Client: How does a nanobody grip a surface crowded with arginines, yet broken by aromatic and acidic side chains? That is the problem at this site on a bacterial DUF2750 domain-containing protein.

Target: MSVAGAQAEAFYSELLDGGAVFTVRDDRGYPAPQNGSGQRAQPFWSKRSRAEHIVDSVPAYGGFDVVEIDGERWRERWLPGLEKDGIHVGLNWSGDDATGYDLPPADVLRNLDARAGSLD

Starting nanobody: EVQLVESGGGLVQPGGSLRLSCAASGFTLDDYTMSWVRQAPGKGLEWVAVIISFIDEIDYVDSVKGRFTISRDNAKKSLYLQMNSLRAEDTAVYYCARMHKSFGYRLEDFDVRGQGTLVTVSS

Structure prediction before any mutation:
């Protein structure tokens, strides 16, 4: 399993356990950088420490504040909004350039629901 | 046809208040992030306030925080800007704007605006 694959899998388990996701913003809003194929994605992390590490270690992120989002609010409000905008969900991006997998919000929701159902 | 029509501007003394209204038609208002922008005489457009769709997050440019309040009424398809403690530097044409996207773009990225309503703050 790739590093990006492992970080994507950890996203779901950590979100279900901790009940929150984290992103970054500044006074101009929430960034959604383009990936190598031109697809825009907003980064999300399943632990505050993951987001803080990126802000502390990746120069492009050094000007942002970490924002906590309740997991149910994220699923009910943020994911539909991102879907409408055609913006993917970045899953626990890591490393010197803060890279990793991104997925459509609908796929993220489906994957999350499947794992939540397994915990029942 | 998408339309935004602003109203409520006028002449007011410093320290006074005005309430701007924006009537939206041709689209579902709560599906879009909406903002107020303004243009002072001889200057470019300045972002003033935003209400982000889906998450209902509100933000303001620092110079108006605590004085201006953005709100919307989706049933009436209307956006509002309550402006209190007005100052001479608030003199501008105020525009209601529909943002192209709610996420991934900065606050200057709008695709539709109205014709504007003039606010003059003068002794």
């Amino acid at each position: 399993m790739s590093v990006a694959g492992a970080q994507a899998e950890a996203f779901y388990s950590e979100l279900l356990d901790g009940g929150a996701v984290f992103t970054v913003r500044d006074d101009r809003g929430y960034p959604a950088p383009q990936n190598g194929s031109g697809q825009r994605a907003q980064p999300f992390w399943s632990k505050r420490s993951r987001a803080e590490h990126i802000v502390d270690s990746v120069p492009a992120y050094g000007g942002f504040d970490v924002v906590e989002i309740d997991g149910e609010r994220w699923r009910e409000r943020w994911l539909p909004g991102l879907e409408k905008d055609g913006i993917h969900v970045g899953l626990n991006w890591s490393g010197d350039d803060a890279t990793g997998y991104d997925l459509p919000p609908a796929d993220v929701l489906r994957n999350l629901d499947a794992r939540a159902g397994s915990l029942d | 046809e998408v339309q935004l029509v602003e109203s409520g501007g006028g002449l007011v003394q410093p320290g006074g208040s005005l309430r701007l209204s924006c009537a939206a038609s041709g689209f579902t208002l709560d599906d879009y992030t909406m903002s107020w922008v303004r243009q002072a005489p001889g200057k470019g457009l300045e972002w003033v306030a935003v209400i982000i769709s889906f998450i209902d997050e509100i933000d303001y440019v620092d110079s108006v925080k605590g004085r201006f309040t953005i709100s919307r009424d989706n049933a009436k398809k209307s956006l509002y800007l309550q402006m209190n403690s007005l100052r001479a530097e608030d003199t501008a044409v105020y525009y209601c704007a529909r943002m192209h996207k709610s996420f991934g773009y900065r606050l200057e990225d709008f695709d539709v605006r109205g014709q504007g309503t003039l606010v003059t703050v003068s002794s």

Consultant: Every structure and effect here is predicted, and nothing is measured. Numbering runs sequentially along each chain, without an antibody scheme.

Client: In the binder's CDR2, F54 rests against target P80, G81 and K84, with a backbone hydrogen bond to R77. After F54->L, how well does it bind?

Consultant: Much less well, the prediction says, and no reliable pose emerges. Leucine may cover this helix less fully than a flat ring.

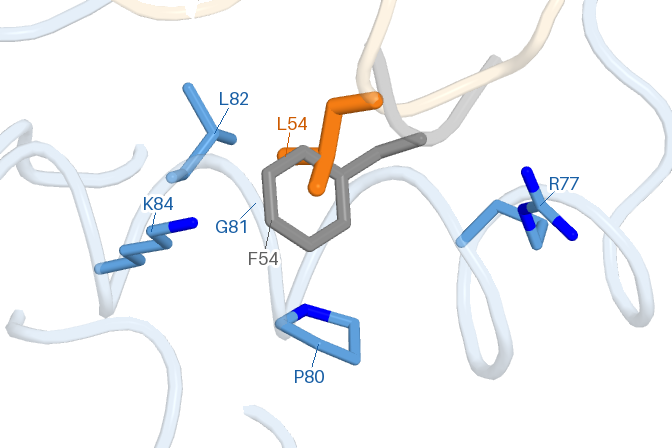
F54->L beside target R77, P80, G81, L82 and K84, with the old side chain gray, the new orange and the target blue. The close-ups each come from a single predicted structure, whose polar contacts are dashed; a bond that most other predictions lack is treated as absent in the text.

Client: In CDR3, the backbone of G104 hydrogen-bonds to target Y30 and R40. What happens with G104->V?

Consultant: Predicted binding deteriorates sharply, and the binder's placement becomes uncertain. Branched valine may crowd those backbone contacts.

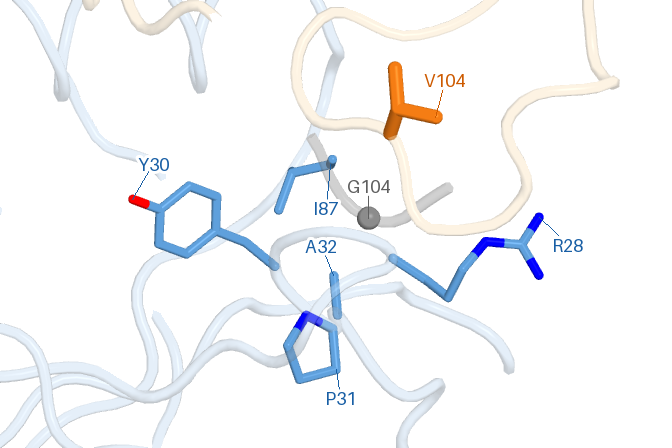
G104->V laid onto the earlier pose, near target R28, Y30 and A32.

Client: CDR1's D31 touches target K84. Does D31->Y strengthen, weaken or preserve binding?

Consultant: Strengthens, by this estimate, so this variant becomes the incumbent. Y31 still meets K84, and binder Y105 gains contact with target D26. The ring may offer lysine's hydrocarbon stem more surface.

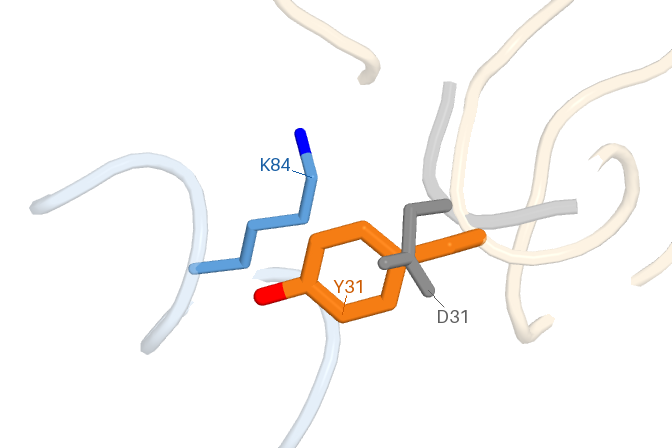
D31->Y beside target K84.

Client: With Y31 in place, binder F54 still lies against target P80, G81 and K84. How does F54->L fare now?

Consultant: It is predicted to bind far less well than the incumbent, again without a dependable pose. Y31 apparently cannot compensate for the missing ring.

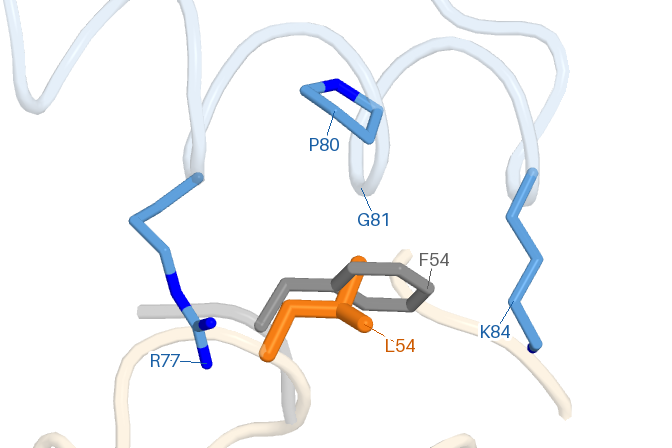
F54->L laid onto the earlier pose, near target R77, P80, G81 and K84.

Client: Binder I55 nestles against target R77 and W78, its backbone hydrogen-bonded to R73. What does I55->V do?

Consultant: Modelled binding falls steeply, and the pose is unresolved. Valine is only one carbon smaller, which suggests a close fit here.

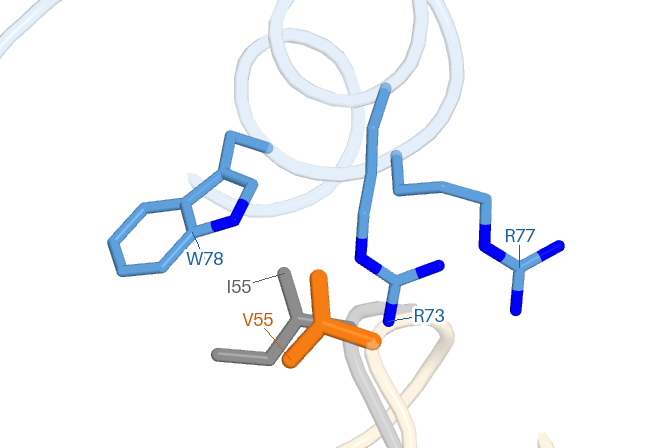
I55->V laid onto the earlier pose, near target R73, R77 and W78.

Client: Binder D56 forms a salt bridge with target R77. Your estimate for D56->T?

Consultant: Much weaker predicted binding, with no convincing arrangement. Neutral threonine presumably cannot replace the charge pairing.

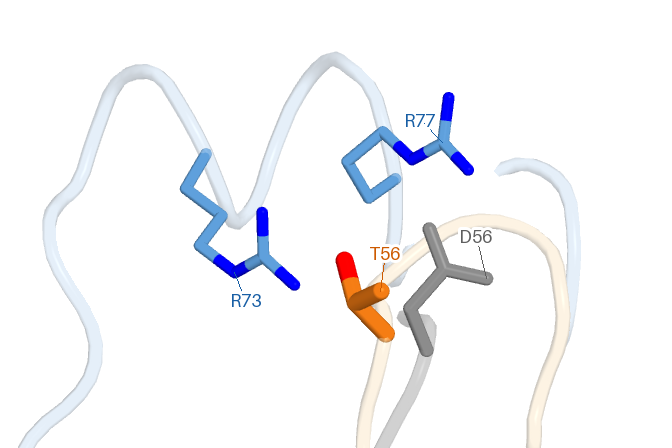
D56->T laid onto the earlier pose, near target R73 and R77.

Client: Binder D59 pairs its charge with target R25. How well does the D59->E variant bind?

Consultant: Far less well, as computed, although E59 keeps the salt bridge. The contacts do not explain this loss.

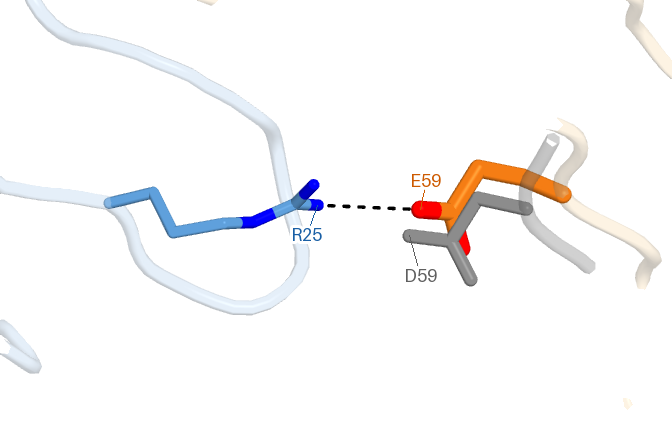
D59->E beside target R25.

Client: Binder E57 makes a salt bridge to target R25, and both touches and hydrogen-bonds to target Y30. What happens with E57->I?

Consultant: Binding is expected to deteriorate greatly, and no clear pose remains. Isoleucine supplies neither charge nor a side-chain hydrogen bond, the likely cause.

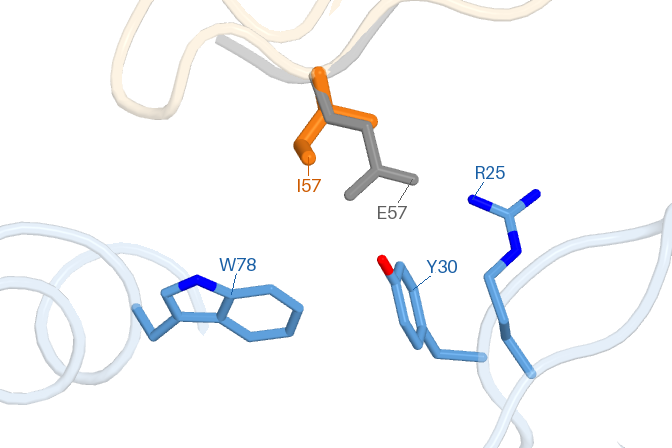
E57->I laid onto the earlier pose, near target R25, Y30 and W78.

Client: Back to binder F54, over target P80, G81 and K84. Does F54->R strengthen, weaken or preserve binding?

Consultant: Weakens it severely, by this prediction, leaving the new contacts uncertain. Target R77 and K84 may repel another positive charge.

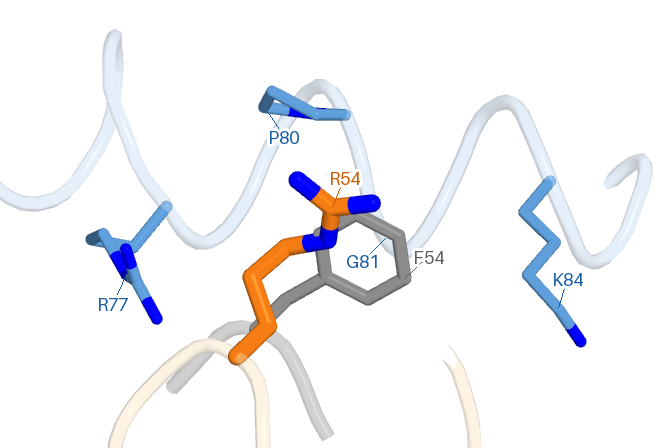
F54->R laid onto the earlier pose, near target R77, P80, G81 and K84.

Client: And how well does it bind after F54->Y, at that same helix contact?

Consultant: Much less well in the model, with no trustworthy placement. A ring alone seems insufficient; perhaps the added hydroxyl cannot be accommodated.

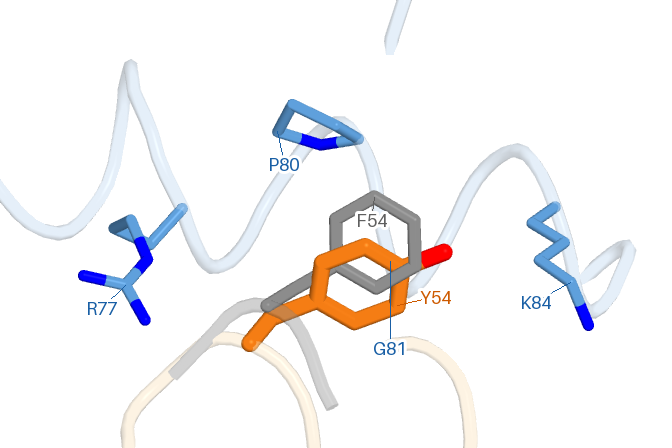
F54->Y beside target R77, P80, G81 and K84.

Client: The incumbent's G104 shares a backbone hydrogen bond with target Y30. What follows from G104->Y?

Consultant: Predicted binding drops heavily, and the binder finds no definite position. Tyrosine is probably too bulky for this part of the loop.

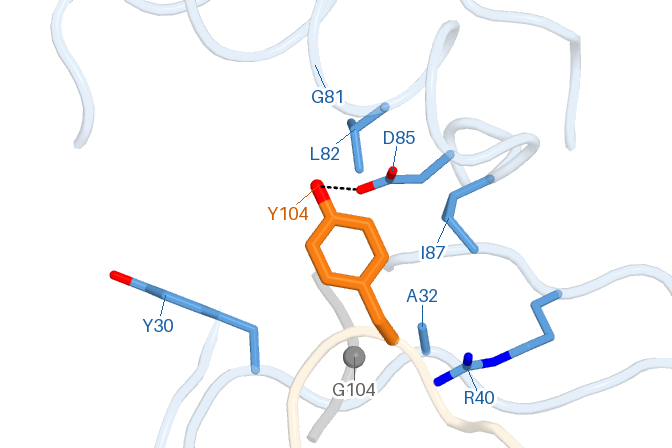
G104->Y near target Y30, A32, R40 and D85.

Client: Binder I55 sits against target R77 and W78. What is your estimate for I55->Y?

Consultant: A large predicted weakening, with the pose in doubt. Since both smaller valine and larger tyrosine lose, isoleucine's particular shape seems to matter.

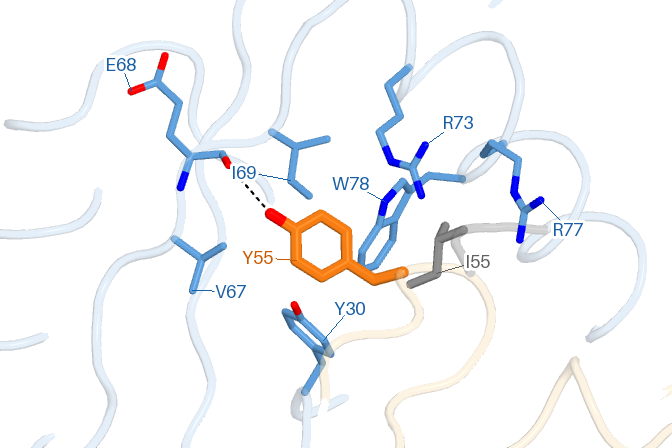
I55->Y near target Y30, R73, R77 and W78.

Client: CDR1's T33 has no consistent contact with the target. How is binding after T33->V?

Consultant: Far poorer, as modelled, and no pose is reliable. Contacts offer no explanation, though threonine's hydroxyl might support the binder's own loops.

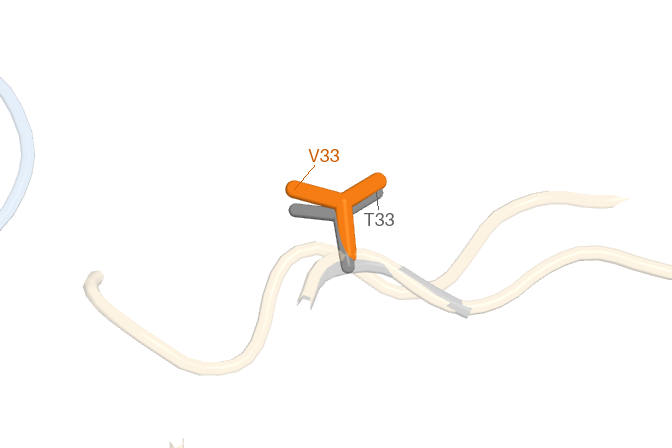
T33->V laid onto the earlier pose, with no target residue close enough to draw.

Client: What happens with G104->S, where the binder's glycine bonds to the backbone of target Y30?

Consultant: Predicted binding improves greatly, making this the incumbent, with Y31 retained. S104 only grazes target R28 and Y30. Elsewhere, binder W47 now meets target R28, and binder S102 gains a hydrogen bond to target D85. Binder E57 stops packing against target Y30, while binder K101 leaves target D85 and approaches the like-charged R40. Serine may be small enough to fit, unlike valine or tyrosine, while nudging the loop into a better overall arrangement.

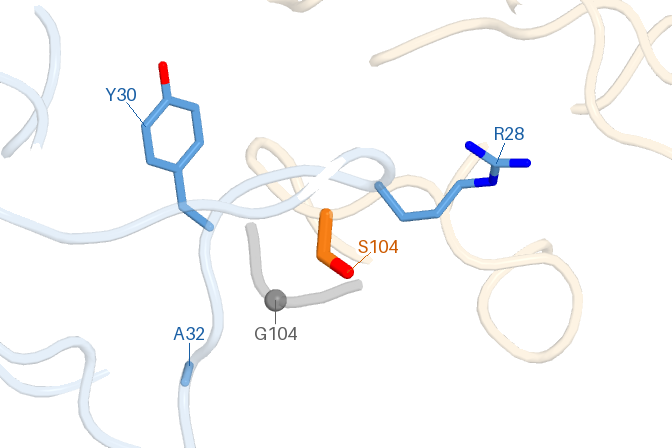
G104->S beside target R28, Y30 and A32.

Client: Binder Y32 leans on target K84. Does Y32->D strengthen, weaken or preserve binding?

Consultant: Roughly preserves it, by this estimate, so the incumbent keeps Y32. D32 forms a salt bridge with K84 and binder E57 regains packing against target Y30, but binder Y31 loses its K84 contact. These changes may cancel out.

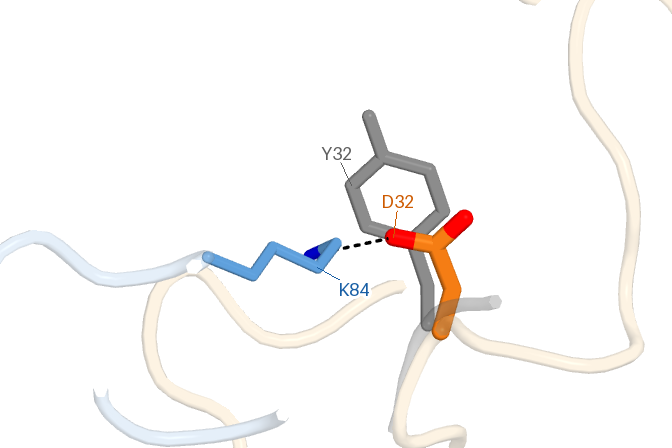
Y32->D beside target K84.

Client: Binder F103 sits among target Y30, W78, G81 and L82, and bonds backbone to backbone with Y30. How well does F103->I bind?

Consultant: Much less well, by prediction, and its placement is unclear. Isoleucine probably cannot fill this hydrophobic pocket as the ring does.

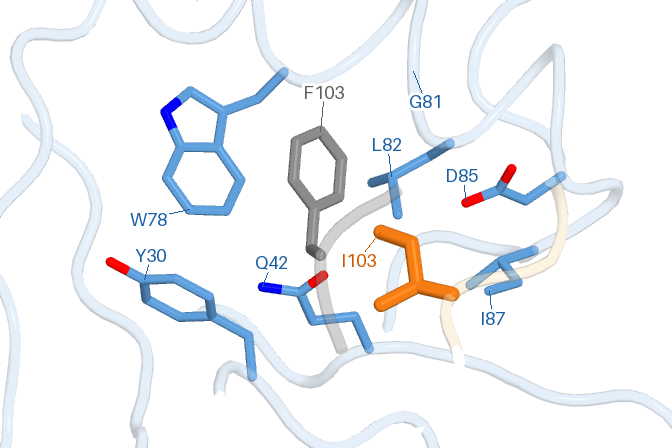
F103->I laid onto the earlier pose, near target Y30, W78, G81 and L82.

Client: Which design comes out best overall?

Consultant: The one carrying the mutations D31->Y and G104->S. It has a confidently modelled interface and is predicted to bind far better than the starting nanobody.

Final sequence: EVQLVESGGGLVQPGGSLRLSCAASGFTLDYYTMSWVRQAPGKGLEWVAVIISFIDEIDYVDSVKGRFTISRDNAKKSLYLQMNSLRAEDTAVYYCARMHKSFSYRLEDFDVRGQGTLVTVSS

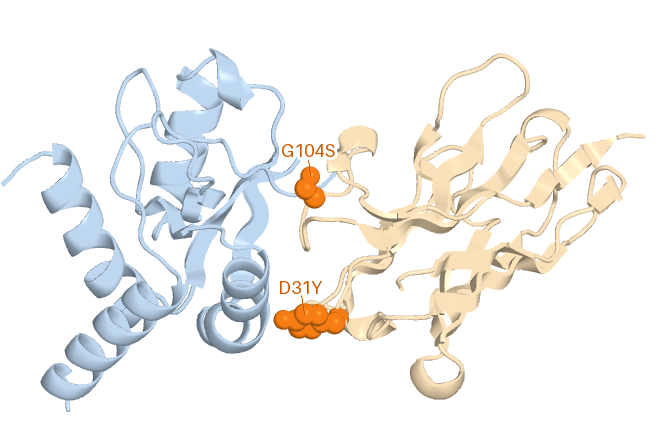
The whole final complex, target pale blue and binder pale orange, with binder Y31 and S104 as orange spheres.

Client: So what does this target want from a binder?

Consultant: The predictions favor closely fitted hydrophobic side chains against the target's helical surface: phenylalanine at binder positions 54 and 103, and isoleucine at 55. Around them they favor acids, with binder D56 facing target R77, D59 facing R25, and E57 hydrogen-bonding to Y30. Beside target K84, tyrosine is preferred to aspartate at binder position 31, while 32 accepts either. Position 104 does best with a small serine, and 33 prefers threonine to valine.

They argue against branching or bulk at 104, removing the acids at 56 and 57, and positive charge at 54. Nor is a conservative swap necessarily safe: F54->Y, I55->V and D59->E all carry large predicted costs.